The target was a MIP18 family-like domain-containing protein from Sphingobacteriaceae.

Target sequence: MKIDLTKPEASDQLKAVQVLMLVMDPELGINIVDMGLIYDINLTDPSRIVVTMTLSSSYCPMGDSIVHGVEKTLQQQFPQRAIIIELVWDPIWTPDRISEEGKSLLERE

Starting minibinder sequence: NSKSERRKELAKILAKILYSALNKKEGGVSEKLAEKIFEIAMEQQPSIFRLLMEIVEEVKSPEQVELLGNMLYDVVKPVLEKLKSQ

This is the structural model for those sequences.
């Protein structure tokens, strides 16, 4: 996921990333941003936030809980915006999408 | 190894940008205090600072440096407020 400094919403986009790090994947025990589940956060329209995201598989039993956590967390931070979740399966999620920080957290025992 | 050296370089650049932003927004912030704020904030949110380091690598203009400084200020402001209340 990339923040574009040429756009006026860059600061809000960073804030959205910060609060989404509070949403945890229950299987891996790391936040969904470090896991690489968030593909895009679009705040161009000031009335809404469109989150393009995926899950580790289409059969993830915790998927509804993760999506709800994204909606709730962003709604709390941006009460004036409608939160729209676009759940996608292409490109497919793989463990290669896990950030360096996420890999480091997984190595902690 | 070259990734570790690059990351240290990017962190130094971010710290300088933060120091400049703190002085614009707060006035009179010492270099030592700015370093303390940077270190505390980076330890609290290492993934955000990794993202900020990636952003600084893509900076191409003074306008983007100023925007990044404002973003950095917002990230560290809770740390600054906590230290001021002591």
């Amino acid at each position: 996921m990339k923040i574009d400094l040429t756009k006026p919403e860059a600061s809000d986009q960073l804030k959205a990333v910060q609060v989404l790090m509070l949403v945890m994947d229950p299987e891996l025990g790391i936040n969904i941003v470090d896991m690489g589940l968030i593909y895009d956060i679009n705040l161009t329209d000031p009335s809404r936030i469109v989150v393009t995201m995926t899950l580790s598989s289409s059969y993830c039993p915790m998927g509804d809980s993760i999506v709800h956590g994204v909606e709730k967390t962003l709604q709390q931070q941006f009460p004036q915006r409608a939160i729209i979740i676009e759940l996608v399966w292409d490109p497919i999620w793989t463990p290669d999408r896990i950030s360096e920080e996420g890999k480091s957290l997984l190595e902690r025992e | 190894n070259s990734k570790s050296e690059r990351r240290k370089e990017l962190a130094k650049i971010l710290a300088k940008i933060l120091y400049s932003a703190l002085n614009k927004k707060e006035g009179g912030v010492s270099e030592k205090l700015a370093e303390k704020i940077f270190e505390i904030a980076m330890e609290q949110q290492p993934s955000i600072f990794r993202l900020l380091m990636e952003i600084v690598e893509e900076v191409k203009s003074p306008e983007q440096v100023e925007l990044l400084g404002n973003m950095l200020y917002d990230v560290v402001k809770p740390v600054l407020e906590k230290l001021k209340s002591q």

All structures and outcomes below were computed by a predictive model, and none was confirmed by experiment.

## Candidate 1: position 48

The first substitution was I to L at binder position 48, in helix 3, where isoleucine packed against target L14, Q18 and M21. The model rated this candidate more likely to bind, and it became the incumbent. Leucine kept the same partners and binder L52 gained contact with target L14, although binder M71 lost target A10. Leucine's branching may have fitted this largely hydrophobic helical surface better.

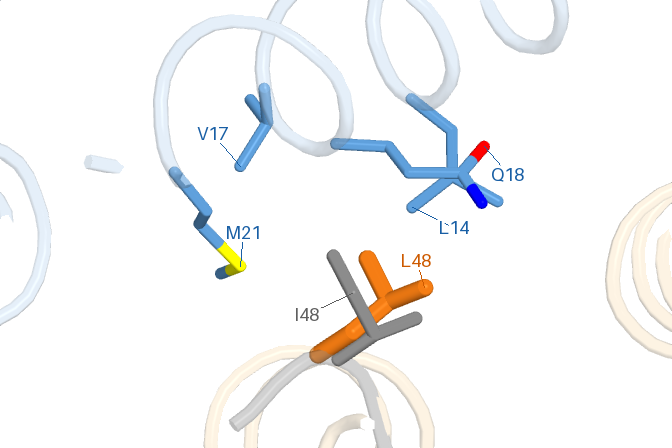
I to L at binder position 48 near target L14, Q18 and M21, with the old side chain gray, the new one orange and target residues blue. Only one of the repeated predictions is pictured each time, with dashes for its possible hydrogen bonds; a bond that most other predictions lack is treated as absent in the text.

## Candidate 2: position 67

Binder L67, in helix 4, rested on target L5 and was changed to R. A predicted gain followed, making this the incumbent. Arginine retained that packing and hydrogen-bonded to the backbone of target L5 and K7, while binder M71 regained target A10. A long side chain ending in hydrogen-bond donors probably suited the exposed backbone of this loop.

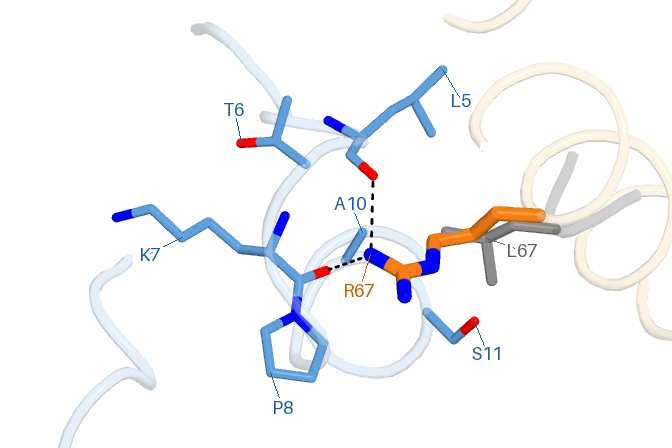
L to R at binder position 67, beside target L5 and K7.

## Candidate 3: position 51

The substitution L to Q at binder position 51 replaced a helix 3 residue that packed against target V17. By the model, the candidate was less likely to bind, and it was dropped. Glutamine only grazed target M1 and M21, suggesting that a polar amide was a poor replacement for hydrophobic packing here.

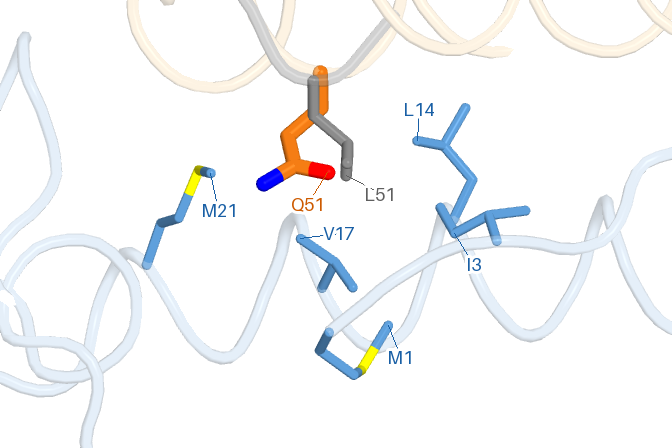
L to Q at binder position 51, with target M1, V17 and M21.

## Candidate 4: positions 48 and 51

This candidate combined L to P at binder position 48 with L to F at position 51. The first leucine had touched target L14, Q18 and M21, and the second V17. The predicted loss was large, and the incumbent stood.

Phenylalanine reached target I3, V17 and V33, but proline kept only Q18. Binder P46 took up contact with target M21 as S47 lost it, and the hydrogen bonds from binder Q45 and S47 disappeared. Proline may have distorted helix 3, though the two effects could not be separated.

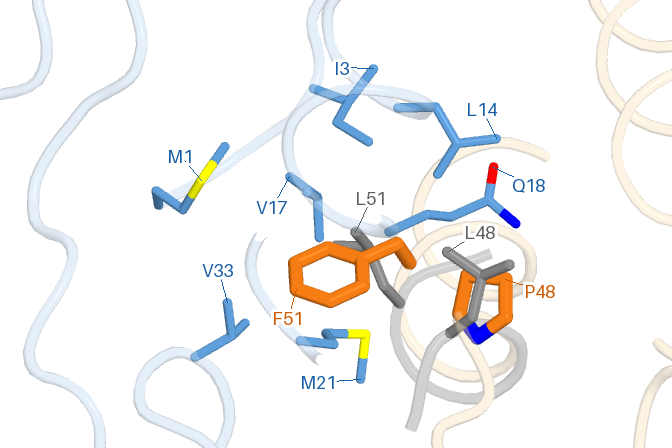
L to P at binder position 48 and L to F at 51, with target I3, V17, Q18 and V33.

## Candidate 5: position 71

In helix 4, binder M71 lay against target L5, A10, S11 and L14. Changing it to Q made binding much less likely, by the model, and the substitution was discarded. Glutamine held only target S11 and L14, and new packing between binder R50 and target E100 did not compensate. The mostly nonpolar patch apparently favored methionine's flexible, hydrophobic chain.

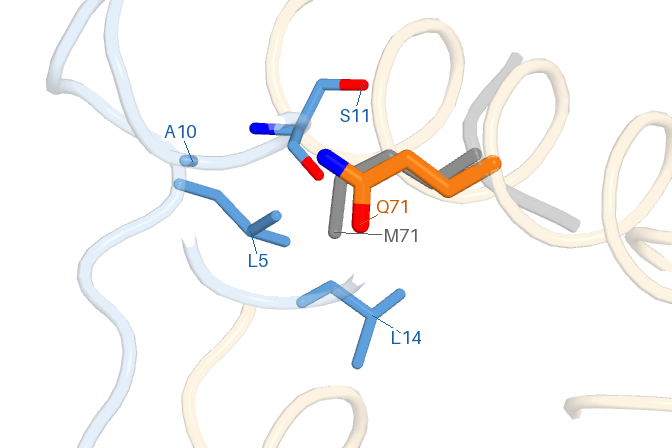
M to Q at binder position 71, facing target L5, A10, S11 and L14.

## Candidate 6: positions 64 and 67

Q to E at binder position 64 was paired with R to L at position 67. Both original helix 4 residues touched target L5, and the arginine also bonded to the backbone of L5 and K7. The pair gave a predicted loss and was not kept. Glutamate still packed on target L5, but leucine scarcely reached it, and binder M71 lost target A10. The missing backbone bonds were a plausible cause, consistent with candidate 2, although the added negative charge may have contributed.

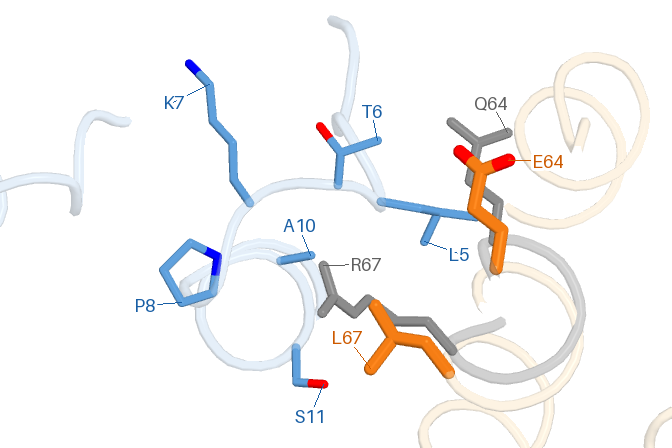
Q to E at binder position 64 and R to L at 67, near target L5 and K7.

## Candidate 7: positions 50 and 71

Here the substitutions were R to A at binder position 50, which packed from helix 3 against target E101, and M to N at position 71, which covered target L5, A10, S11 and L14. The model judged the candidate far less likely to bind, so neither was retained.

Alanine made no stable contact. Asparagine touched target S11 and L14 and hydrogen-bonded to the side chain and backbone of S11, while binder L48 lost target L14. As in candidate 5, an amide seemed unable to replace methionine's packing, but the alanine's share of the loss was unknown.

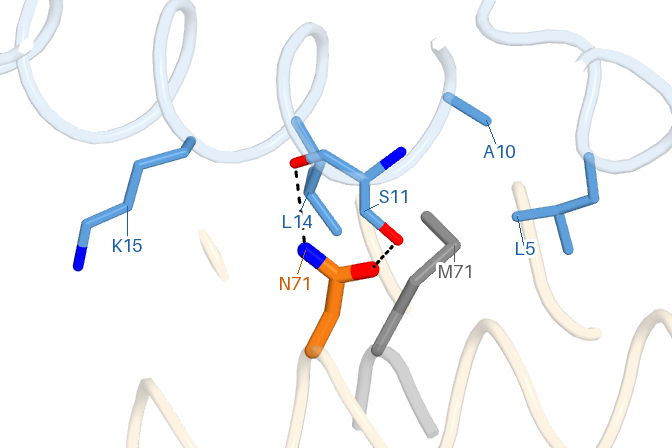
M to N at binder position 71, with target L5, A10, S11 and L14.

## Candidate 8: position 47

Binder S47, in helix 3, touched target M21 and hydrogen-bonded to D34. Its replacement with R produced a predicted loss, leaving the incumbent in place. Arginine packed against target M21, D34 and E101, and binder L51 gained target I3, but the hydrogen bond was gone. Despite the nearby acidic residues, arginine may have been too bulky for this spot.

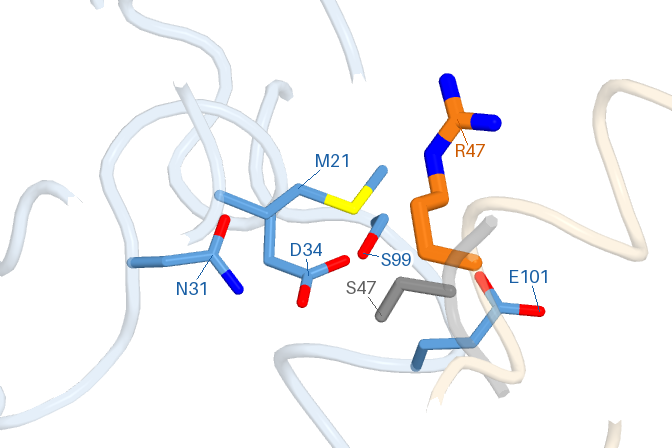
S to R at binder position 47, among target M21, D34 and E101.

## Candidate 9: position 47

The same serine, with its contacts to target M21 and D34, was next changed to G. The predicted chance of binding was essentially unchanged, and serine stayed. Glycine only brushed target M21, D34 and E101. The hydrogen bond therefore appeared dispensable, making bulk the likelier explanation for candidate 8.

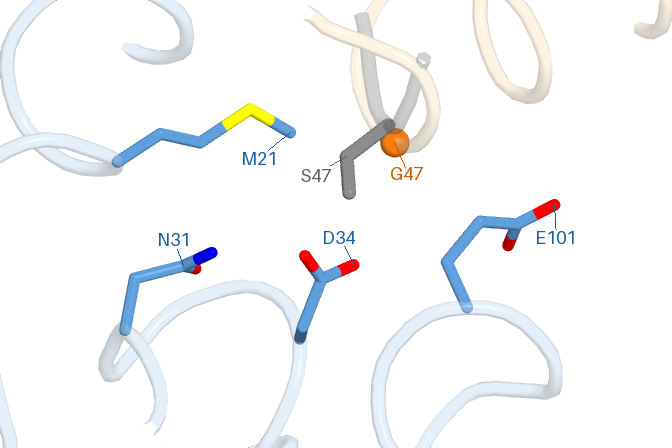
S to G at binder position 47, near target M21, D34 and E101.

## Candidate 10: position 67

R to E at binder position 67 reversed the charge of the residue bonded to the backbone of target L5 and K7. This candidate was less likely to bind, by the model, and was set aside. Glutamate made only marginal contact with target L5 and S11, and binder M71 lost target A10. A carboxylate cannot donate hydrogen bonds to backbone carbonyls, which probably accounted for the loss.

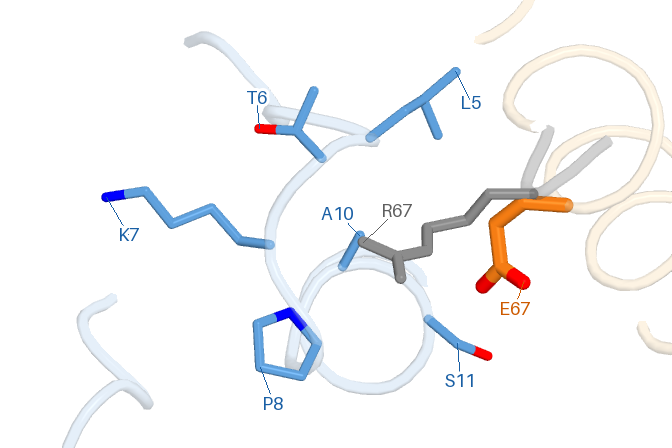
R to E at binder position 67, with target L5, K7 and S11.

## Candidate 11: position 48

Binder L48, seated against target L14, Q18 and M21, was changed to S. The result was a large predicted loss, and leucine was retained. Serine hydrogen-bonded to target Q18 but gave up the packing, and binder R67 lost its bond to the target K7 backbone. A small polar residue presumably left the hydrophobic surface uncovered.

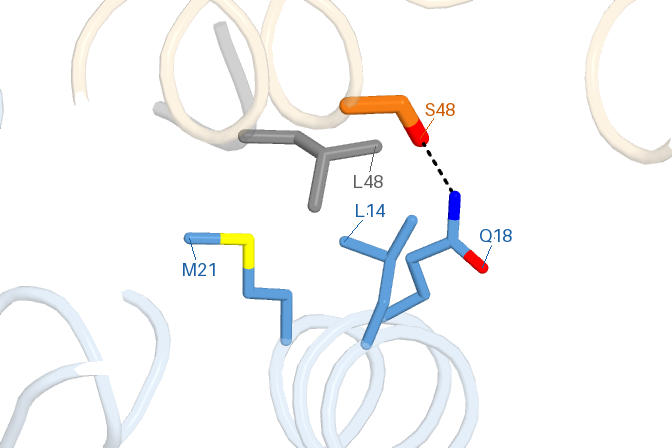
S in place of L at binder position 48, opposite target L14, Q18 and M21.

## Candidate 12: position 68

The substitution L to D at binder position 68 altered a helix 4 residue that only skimmed target L5. Binding became far less likely, by the model, and the candidate was rejected. The model could not place this binder on the target with confidence. So faint an original contact did not explain the result; aspartate may instead have disturbed the binder's own helical packing.

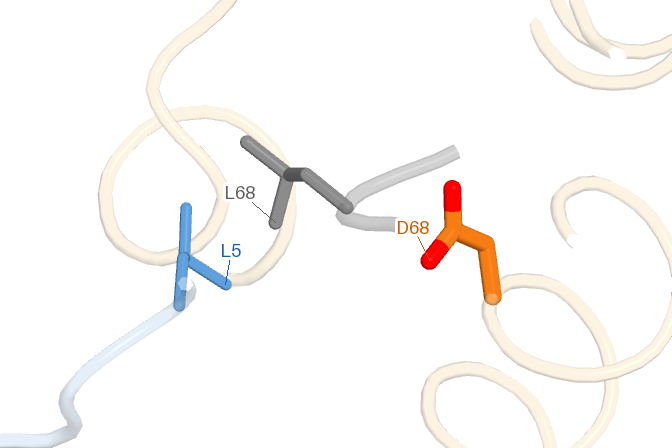
L to D at binder position 68 near target L5, with the variant laid onto the earlier design's pose.

## Candidate 13: position 3

Binder K3, in helix 1, lay just within reach of target E100 and was changed to N. The prediction hardly moved, and the incumbent remained. Asparagine had no consistent target contact, so the lysine's glancing approach had probably contributed little.

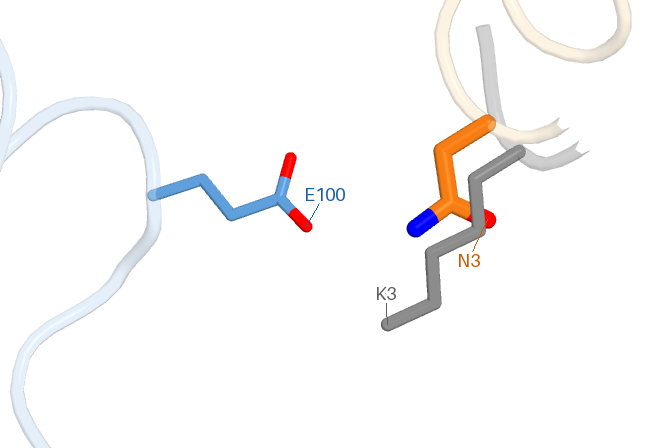
K to N at binder position 3, near target E100.

## Candidate 14: positions 58 and 65

E to Q at binder position 58, in helix 3, accompanied V to A at position 65, in helix 4. The glutamate grazed target K2, and the valine had no steady partner on the target. The model found no appreciable difference, and neither substitution was carried forward.

Glutamine packed on target L5 and hydrogen-bonded to the backbone of I3 and L5, while alanine stayed out of contact. Binder R50, L51 and L68 gained target E100, I3 and L5, respectively, and binder Q64 lost target L5. The added contacts thus brought no net predicted benefit, for reasons that were unclear.

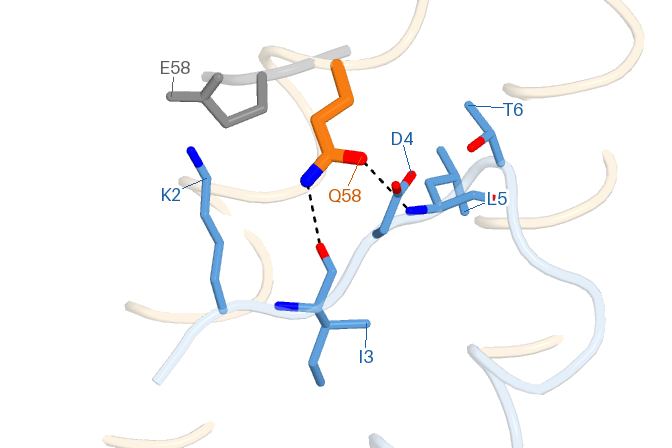
E to Q at binder position 58, alongside target K2, I3 and L5.

## Candidate 15: position 7

Binder R7, in helix 1, formed a salt bridge with target E100. With R changed to N, the candidate was about as likely to bind as the incumbent, by the model, and did not replace it. Asparagine made no lasting contact. The salt bridge seemed to add little, as is common for charge pairs exposed to solvent.

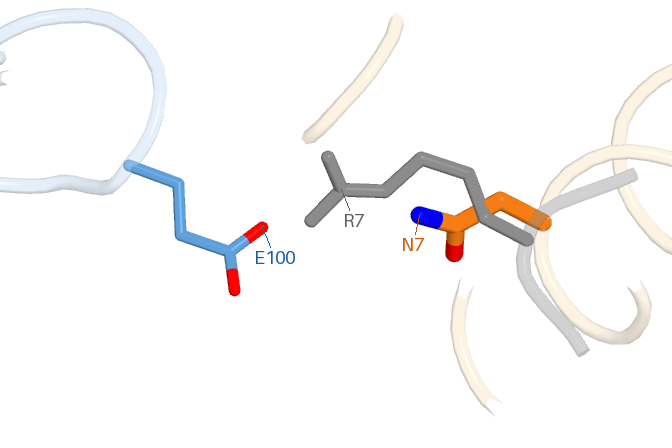
R to N at binder position 7, opposite target E100.

## Candidate 16: positions 48 and 52

Two helix 3 residues changed together: L to H at binder position 48, which touched target L14, Q18 and M21, and L to V at position 52, which touched L14. A large predicted loss ruled out the pair.

Histidine packed on target L14 and Q18 and hydrogen-bonded to Q18, but lost M21, while valine scarcely met L14. Binder L51 gained target L14 and M21, S47 lost its bond to target D34, and R67 traded its backbone bond to target K7 for packing. Poorer hydrophobic fit was a likely cause, though neither substitution was tested alone.

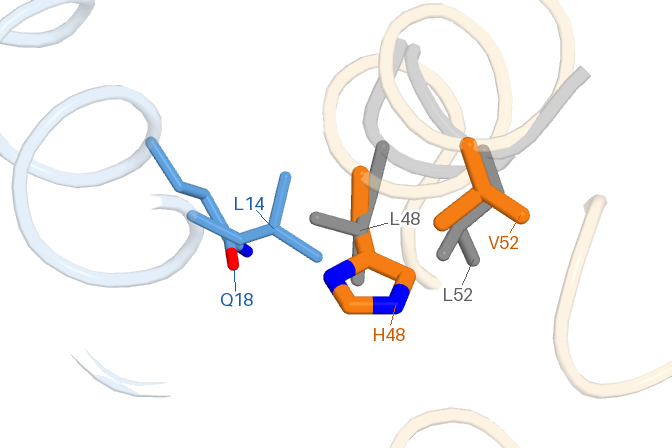
L to H at binder position 48 and L to V at 52, near target L14 and Q18, with the old binder laid onto the new pose.

## Candidate 17: position 45

Binder Q45, in the loop before helix 3, hydrogen-bonded to target Q18 and was changed to K. The model rated binding less likely, so glutamine was kept. Lysine made only faint contact with target Q18, suggesting that the pairing of the two amides had been useful.

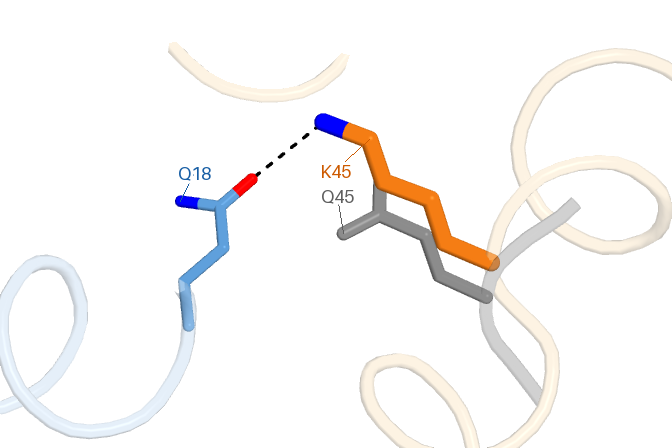
Q to K at binder position 45, beside target Q18.

## Candidate 18: position 67

R to Y at binder position 67 replaced the residue that packed on target L5 and bonded to the backbone of L5 and K7. The predicted outcome was level with the incumbent, which stood. Tyrosine packed against target L5, A10 and S11 and hydrogen-bonded to the backbone of P8 and S11. Binder L51 gained target L14, and M71 lost target A10. Reaching the target backbone with a hydrogen-bonding group appeared to matter more than positive charge.

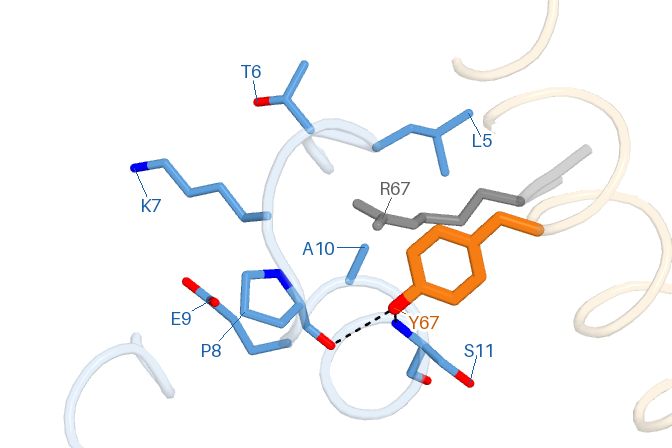
R to Y at binder position 67, with target L5, P8, A10 and S11.

## Candidate 19: positions 50 and 55

This candidate joined R to F at binder position 50 with I to L at position 55, both in helix 3. The arginine had packed against target E101, and the isoleucine against I3 and L5. The model returned a predicted gain, and the candidate became the incumbent. Both new residues kept their predecessors' partners, while binder L51 lost target V17. A better shape fit was possible, but the contacts did not explain the gain, and neither substitution could be credited individually.

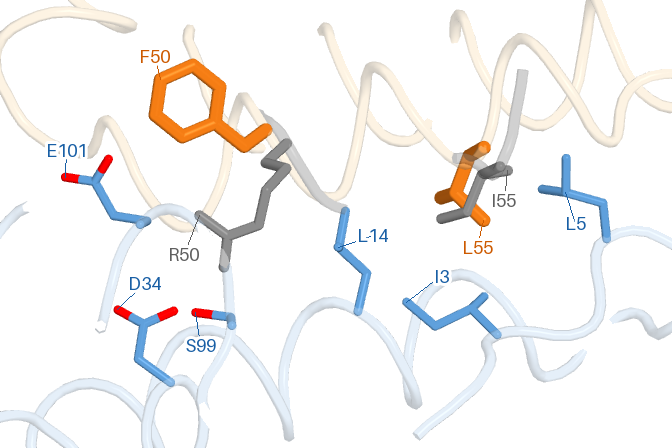
R to F at binder position 50 and I to L at 55, with target E101, I3 and L5.

## Final design

Candidate 19 was the best overall and, by the model, far more likely to bind than the starting design, with a confidently predicted interface. It carried I to L at position 48, R to F at 50, I to L at 55 and L to R at 67.

Final sequence: NSKSERRKELAKILAKILYSALNKKEGGVSEKLAEKIFEIAMEQQPSLFFLLMELVEEVKSPEQVERLGNMLYDVVKPVLEKLKSQ

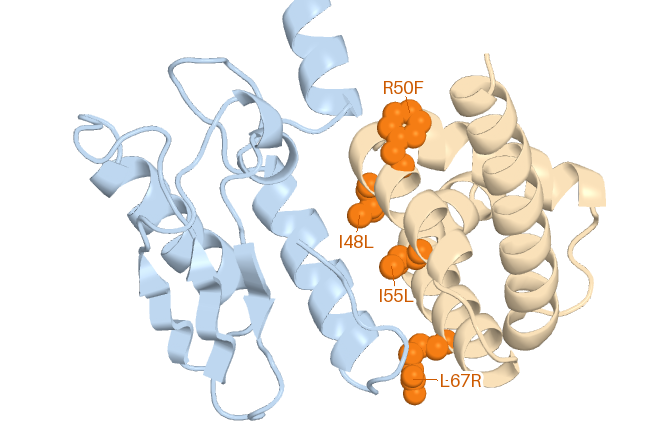
The final complex, with the target pale blue, the binder pale orange and side chains that differ from the start as orange spheres.

## What the predictions favored

The predictions favored hydrophobic side chains on binder helices 3 and 4, above all leucine at position 48 against target L14, Q18 and M21, and methionine at 71 against target L5, A10, S11 and L14. Leucines at 51, 52 and 55 extended this surface over target I3, L5 and L14. Phenylalanine at 50, against target E101, was supported only together with leucine at 55.

Around that core, the model preferred glutamine at binder position 45 to pair with target Q18, a small residue at 47, and arginine or tyrosine at 67 to hydrogen-bond with the target backbone. The charges at binder positions 3 and 7 appeared dispensable.

The predictions argued against polar residues at binder positions 48, 51 and 71, even where they formed new hydrogen bonds, and probably against proline at 48. They also disfavored lysine at 45, arginine at 47, leucine or glutamate at 67, and aspartate in place of leucine at 68.